Substitutions in a minibinder against S-adenosylmethionine decarboxylase proenzyme

The target, S-adenosylmethionine decarboxylase proenzyme from Conexivisphaera calida: MPQDVLRDKEFLRGLLLRAAEASGSTVVGDYFYKFENDMGVTGVVVVAESHLSIHTWPEYGYAAVDVFTCGTHTDPWRALEVLREELRPERVEVTEMTRGILEQLSLAE

The starting binder, a 71-residue minibinder: GLSKKEREEFLKAFREILEFIKNERPEIFDAYAKSQYTYLGELAELGKITEEDAQELYKEMIKIYKEVKNN

Structure prediction before any mutation:
Amino acid sequence: MPQDVLRDKEFLRGLLLRAAEASGSTVVGDYFYKFENDMGVTGVVVVAESHLSIHTWPEYGYAAVDVFTCGTHTDPWRALEVLREELRPERVEVTEMTRGILEQLSLAE
Amino acid sequence: GLSKKEREEFLKAFREILEFIKNERPEIFDAYAKSQYTYLGELAELGKITEEDAQELYKEMIKIYKEVKNN
């Protein structure tokens, strides 16, 4: 992963919005916070019945993304495709919850 | 462990996002908070933070959760 993107609040906001759209979710709003001293970014994209969130740790080359989607027409795996294509991580770990509404993604270099 | 500044920034962000969610989509308030608690556990398990750091942040996050929920 390019280290510069993990510090870039506006890029990460756009990324998560595109990931939400790719999953078939309807975006309601978003809120992103850039930590002082370039320590990273945390943010949330709120969709109709759930959310996507991200937290980055640029010093470790690490990003954690939660993808919660609901409904028969949403697909959290399409959000993962967008994240992989744009972040280009060297390593991805995926945890899937049995209920089908929570996916936790760990992206690292 | 985590520096005092790192902890304060994390807690500030958590509060701001919870306040945003309460105003925009309160239905997901509990789900968002729970995901952040899970995130702390994963960080500790991966060795990115100590278990003591995670427990301290968790206690502070519970206080923030209650304050925002009841406000």

The site is the face of a target β-sheet and its adjoining loops. Binder helix 1 lies across target Tyr31, Tyr33, Phe35 and Val44, while helix 2 runs past target His51, His55, Trp57 and Tyr62. Every structure and outcome here is computed; none comes from measuring affinity. Each mutant is made from the baseline, the best design so far, and substitutions always refer to the binder.

1. Binder Glu16 hydrogen-bonds to target Tyr31, and binder Arg25 to the backbone of target Ala48. Is the E16M, R25L mutant a predicted improvement over the starting design? Prediction: No, it is a large step backward. Met16 still lies against target Tyr31 and Tyr33, and Leu25 against target Val46, but both hydrogen bonds are gone. Packing alone probably cannot replace them.

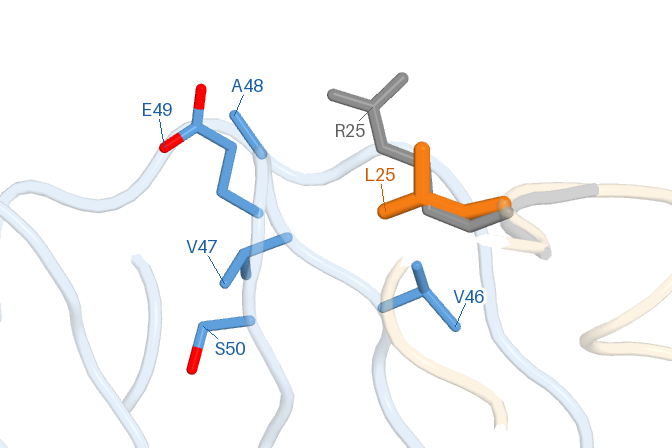
R25L beside target Val46, Ala48 and Glu49, with the old side chain gray, the new one orange and target residues blue. Here and below, any dashes link polar atoms that lie close in one sampled model; a bond that most other predictions lack is treated as absent in the text.

2. Binder Lys5 forms a salt bridge with target Glu36, Phe10 rests on target His55, and Ile21 grazes target Val44 and Val46. Will K5N, F10T and I21Y let the binder engage more strongly in the model? Prediction: No, far less strongly. No reliable pose emerges. Lost charge, lost bulk at position 10 or crowding at 21 could each be responsible.

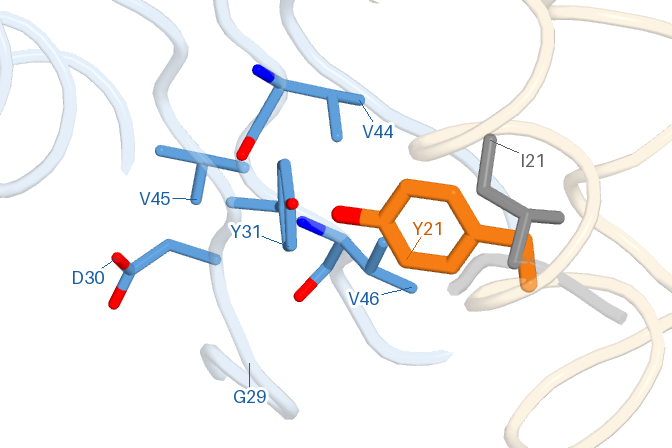
I21Y, laid onto the baseline pose, near target Val44 and Val46.

3. Binder Glu16 bonds to target Tyr31, while Ile17 sits against target Tyr31, Thr42 and Val44. Are E16Q and I17H likely to hurt the interaction? Prediction: Yes, they likely hurt it badly. The mutant cannot be placed with confidence. A polar histidine may suit this largely nonpolar patch poorly, though the lost charge at 16 may also matter.

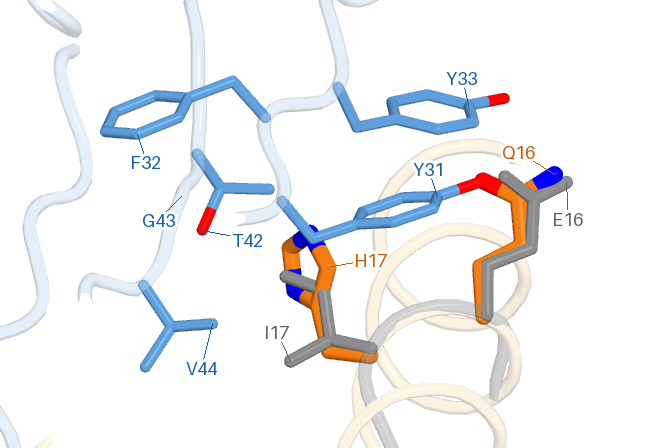
I17H and E16Q, laid onto the baseline pose, by target Tyr31, Tyr33, Thr42 and Val44.

4. On helix 2, binder Ala31 only just reaches target His51, and Gln36 brushes target Ser53 and Asp66. Is the A31E, Q36E mutant expected to improve on the baseline? Prediction: Yes, it is an improvement. Glu31 hydrogen-bonds to target Ser50 and His51 and lies against target Phe68; binder Glu36 bonds to target His55. Carboxylates plausibly suit these hydroxyl and imidazole donors. Both substitutions enter the baseline.

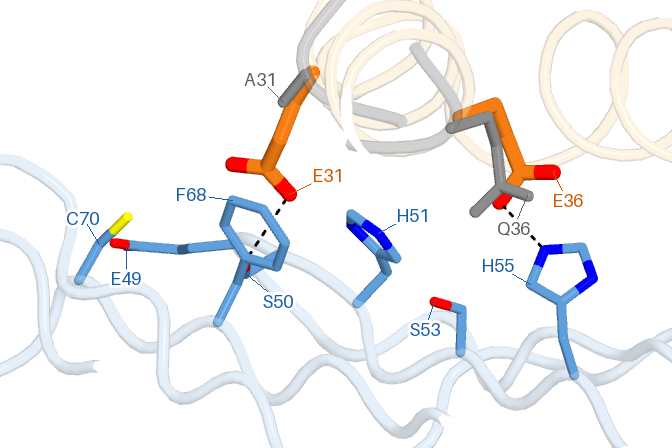
A31E and Q36E with target Ser50, His51, His55 and Phe68.

5. Binder Ile17 contacts target Tyr31 and Val44, Tyr32 covers target Val44 and His51, and Leu43 meets target Trp57. Will I17V, Y32L and L43Q strengthen the modelled binding? Prediction: No, it becomes much weaker. The model settles on no trustworthy arrangement. Two side chains shrink and a third turns polar, which may strip away too much hydrophobic contact.

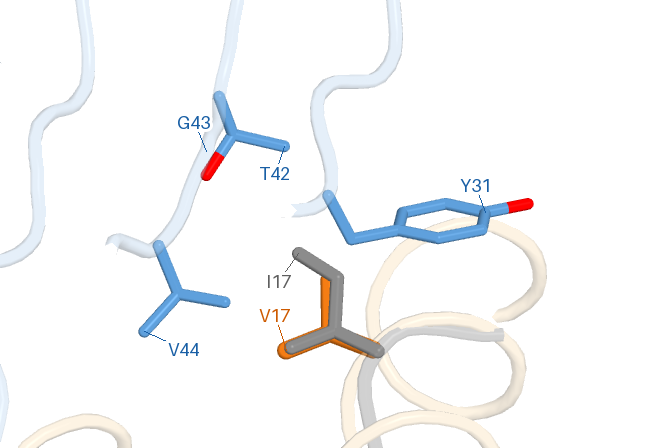
I17V, laid onto the baseline pose, near target Tyr31, Thr42 and Val44.

6. Binder Lys12 leans on target Tyr33, Tyr39 hydrogen-bonds to target Trp57, and Leu46 rests on target Tyr62. Are K12R, Y39F and L46F likely to harm the interaction? Prediction: Yes, considerably. Arg12 keeps its contact. Phe39 lies against target His55, Trp57 and Ala64 but has no hydroxyl for the bond, and Phe46 only skims target Tyr62. Either of these last two changes could explain the drop.

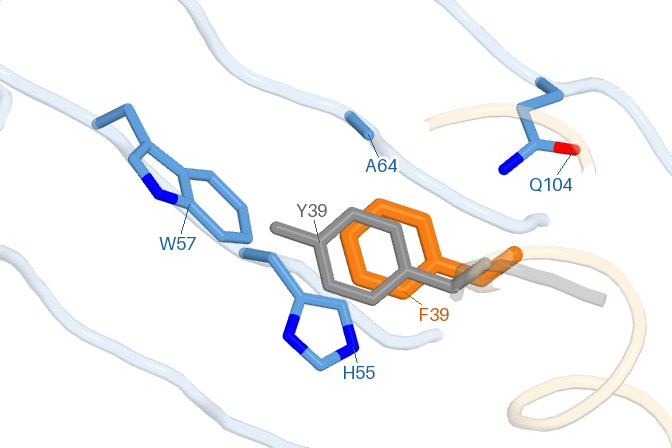
Y39F among target His55, Trp57 and Ala64.

7. Binder Phe20 covers target Gly29 through Tyr31, Glu31 bonds to target Ser50 and His51, and Glu42 bonds to target Gln104. Is the F20M, E31L, E42Q mutant a predicted improvement? Prediction: No, it is a major step backward. There is no dependable pose to inspect. Removing a flat ring and two hydrogen-bonding carboxylates may weaken several anchors at once.

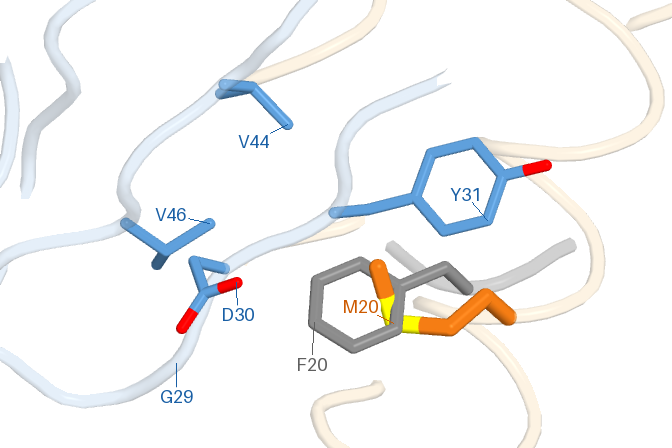
F20M near target Gly29, Asp30, Tyr31 and Val44.

8. Binder Glu9 hydrogen-bonds to target Tyr33 and the backbone of target Glu36, while the binder's own Glu36 bonds to target His55. Will E9N and E36V give stronger computed binding? Prediction: No, far weaker. The binder shifts, taking Asn9 to the backbone of target Val47 and Ala48, and Val36 to target Tyr31. The glutamates seem to help hold the helices in register.

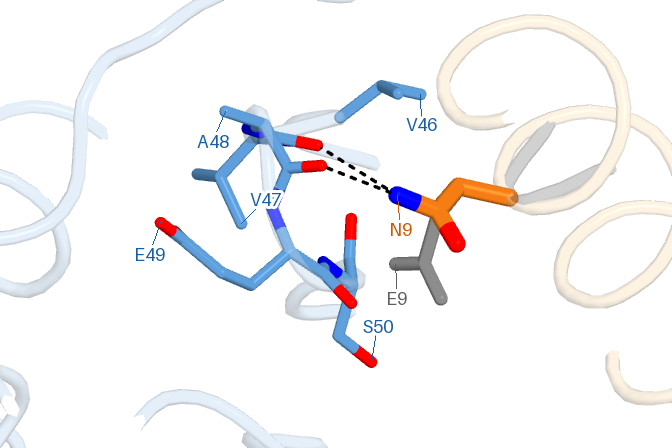
E9N near target Val47 and Ala48, with the old binder laid onto the new pose.

9. Binder Ala13 sits against target Tyr33 and Phe35, and binder Glu36 reaches target His55. Are A13L and E36S likely to hurt the interaction? Prediction: Yes, severely. The binder's placement becomes uncertain. Leucine may be too large for the space beside the two rings, and serine may be too short to reach the histidine.

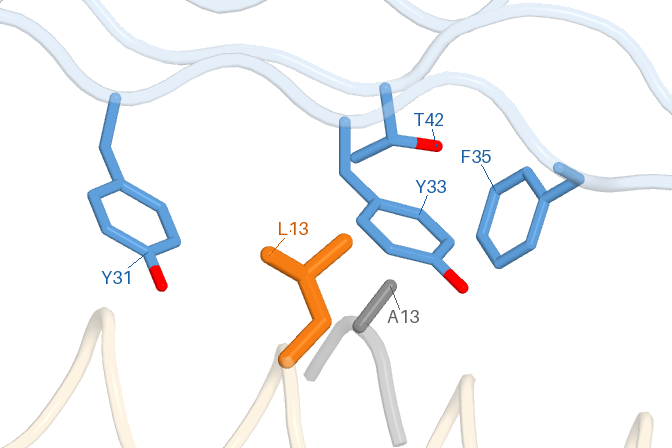
A13L beside target Tyr31, Tyr33, Phe35 and Thr42.

10. Binder Phe10 touches target His55, and Lys48, in the loop after helix 2, touches target Tyr62. Is the F10M, K48I mutant expected to surpass the baseline? Prediction: Yes, it is an improvement. Met10 settles against target Phe35 and Trp57, and Ile48 against target Trp57, Tyr60 and Tyr62. Nonpolar chains fitting among these rings likely outweigh some lost packing between binder Glu36 and target His55. Both substitutions are carried forward.

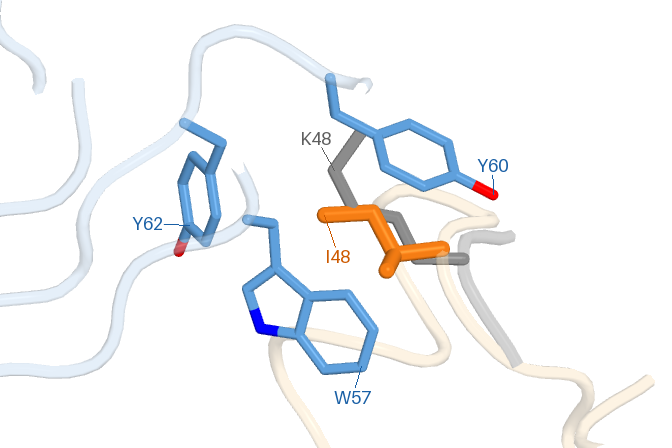
K48I with target Trp57, Tyr60 and Tyr62.

11. Binder Glu6 contacts target Met39, Phe20 spans target Gly29 through Tyr31, Val44 and Val46, and Ile28 meets target Val46, Ser50 and His51. Will E6M, F20Y and I28V let the binder engage more strongly in the model? Prediction: Yes, more strongly. Met6 reaches target Phe35, Met39 and Trp57; Tyr20 bonds to the backbone of target Asp30; and Val28 lies along target Glu49 through His51. Binder Ala13 and Ile17 also gain contact with target Thr42. Added nonpolar contact and the new bond may both help, and all three substitutions join the baseline.

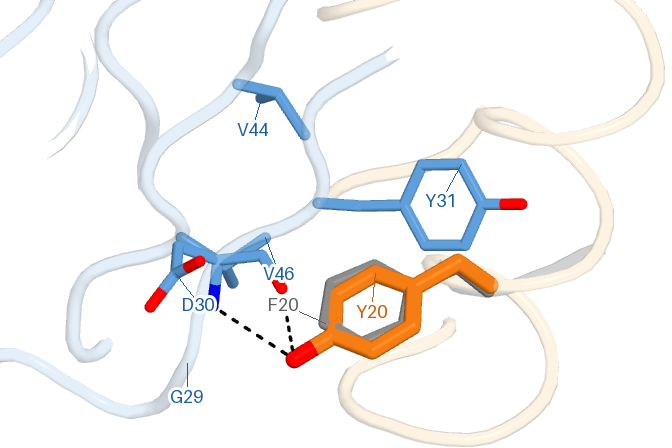
F20Y over target Gly29, Asp30 and Tyr31.

12. Binder Ile21 is at the fringe of target Val44 and Val46, and Tyr32 rests on target Val44 and His51. Are I21T and Y32H likely to hurt the interaction? Prediction: Yes, they likely do. Thr21 remains marginal, while His32 keeps both partners and adds a bond to target His51. Contacts slip elsewhere, including binder Ala13 with target Thr42. Smaller, more polar residues may support the helices less well near the valines.

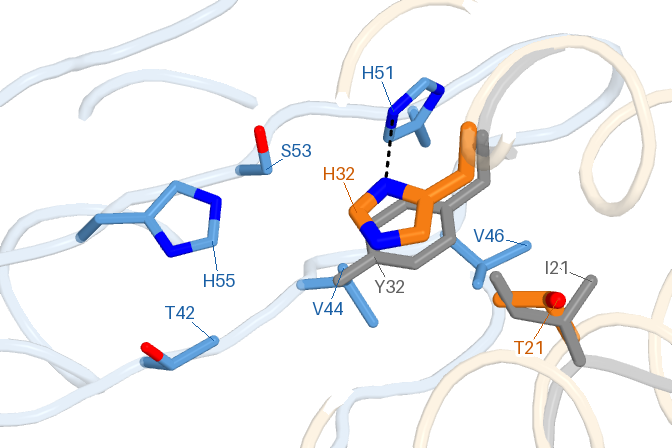
Y32H and I21T near target Val44, Val46 and His51.

13. Binder Met6 lies against target Phe35, Met39 and Trp57, and Ile48 against target Trp57, Tyr60 and Tyr62. Is the M6I, I48A mutant a predicted improvement? Prediction: No, it is a step backward. Ile6 scarcely reaches target Phe35 and Met39, and Ala48 has no lasting contact. Both replacements are probably too short to fill the space around the rings.

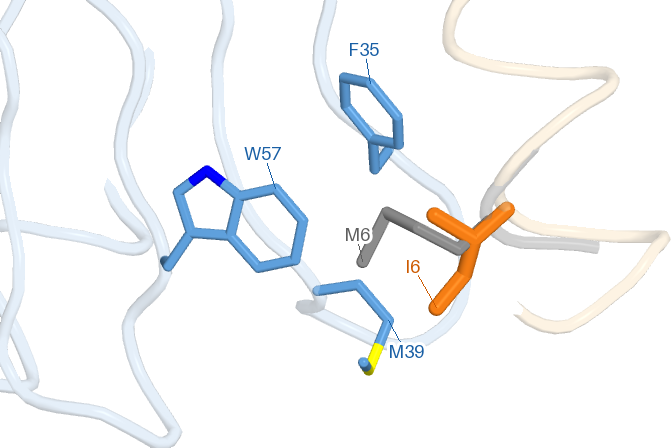
M6I near target Phe35, Met39 and Trp57.

14. Binder Leu2 and Ile48 both meet target Trp57, and Glu31 bonds to target Ser50 and His51. Will L2I, E31A and I48S strengthen the modelled binding? Prediction: No, they weaken it. Each new side chain makes only glancing contact, and binder Met10 loses target Trp57 too. Uncovering the tryptophan and giving up the glutamate's bonds are both plausible causes.

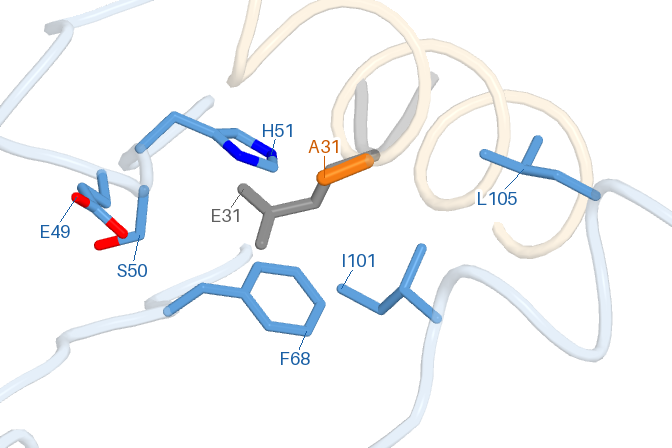
E31A beside target Ser50, His51 and Phe68.

15. Binder Glu16 bonds to target Tyr31, Glu24 brushes target Val28, and Leu46 rests on target Tyr62. Are E16R, E24D and L46D likely to harm the interaction? Prediction: Yes, they likely harm it. Arg16 keeps the packing without the bond, and Asp24 loses touch. Asp46 bonds to target Tyr62 but approaches target Glu93, where repulsion may offset that gain. Binder Arg25 also loses its bond to target Ala48.

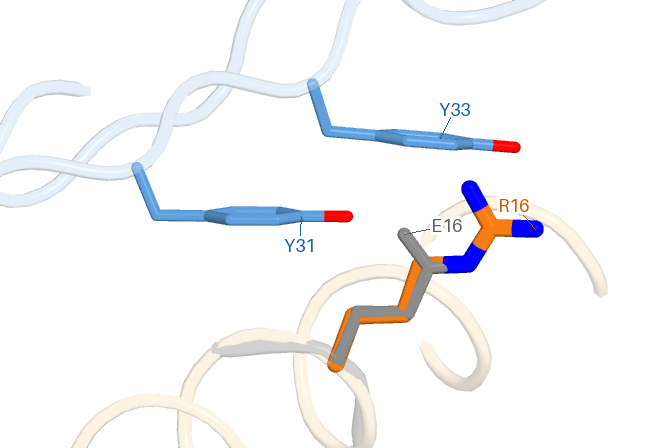
E16R against target Tyr31 and Tyr33.

16. Binder Met10 contacts target Phe35 and Trp57, and Glu42 bonds to target Gln104. Is the M10N, E42S mutant expected to improve on the baseline? Prediction: No, it is a long step backward. Asn10 retains only target Phe35, Ser42 finds no steady partner, and binder Leu2 comes off target Trp57. Short polar side chains seem unable to span either gap.

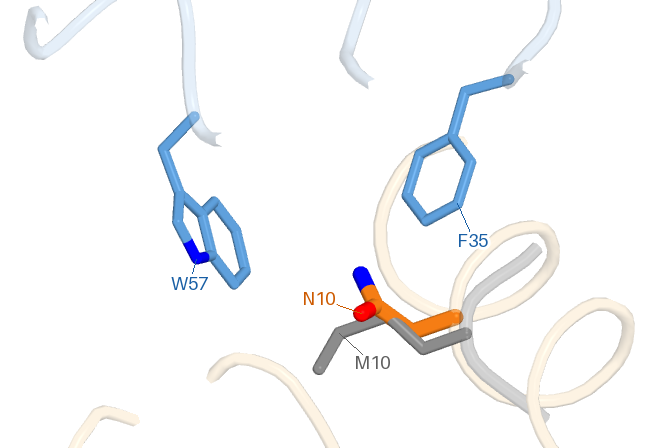
M10N with target Phe35 and Trp57.

17. Binder Leu46 touches target Tyr62, and Ile48 touches target Trp57, Tyr60 and Tyr62. Will L46I and I48L let the binder engage more strongly in the model? Prediction: No, about as strongly. Both isomers keep the same partners, suggesting that size and hydrophobicity matter more here than branching. The baseline stays unchanged.

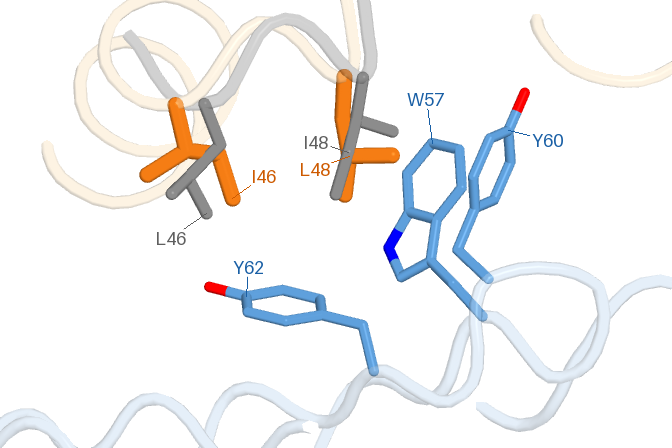
I48L and L46I by target Trp57, Tyr60 and Tyr62.

The best design is mutant 11, which carries E6M, F10M, F20Y, I28V, A31E, Q36E and K48I and is predicted to bind far better than the start, with a confidently modelled interface: GLSKKMREEMLKAFREILEYIKNERPEVFDEYAKSEYTYLGELAELGIITEEDAQELYKEMIKIYKEVKNN

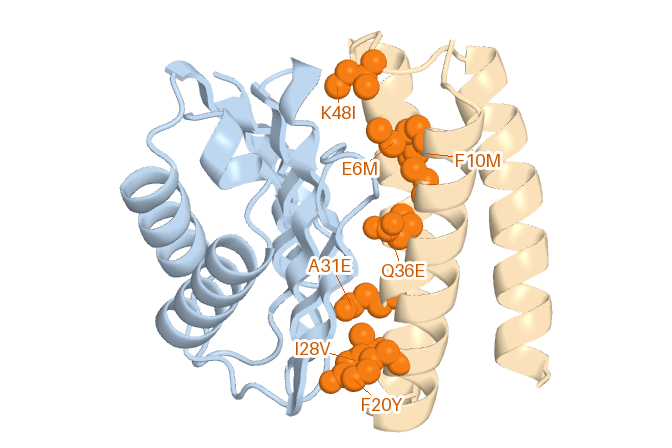
The final complex, with the target pale blue, the binder pale orange and side chains that differ from the start as orange spheres.

What does this target want from a binder? No substitution is tested alone, so each position's role is an inference. The predictions favor nonpolar side chains with enough reach around target Phe35, Trp57, Tyr60 and Tyr62: methionine at binder positions 6 and 10, and leucine or isoleucine at 46 and 48. Across the sheet, they favor a small binder Ala13, an aliphatic Ile17, and rings at 20 and 32.

They also favor well-placed polar partners: binder Glu9 and Glu16 for target Tyr33 and Tyr31, Glu31 and Glu36 for target His51 and His55, and Glu42 for target Gln104. Binder Tyr20 and Arg25 bond to the target backbone, and Tyr39 to target Trp57. The predictions argue against trading these bonds for packing alone, shortening the side chains around target Trp57, adding bulk at binder position 13, or placing an acid near target Glu93.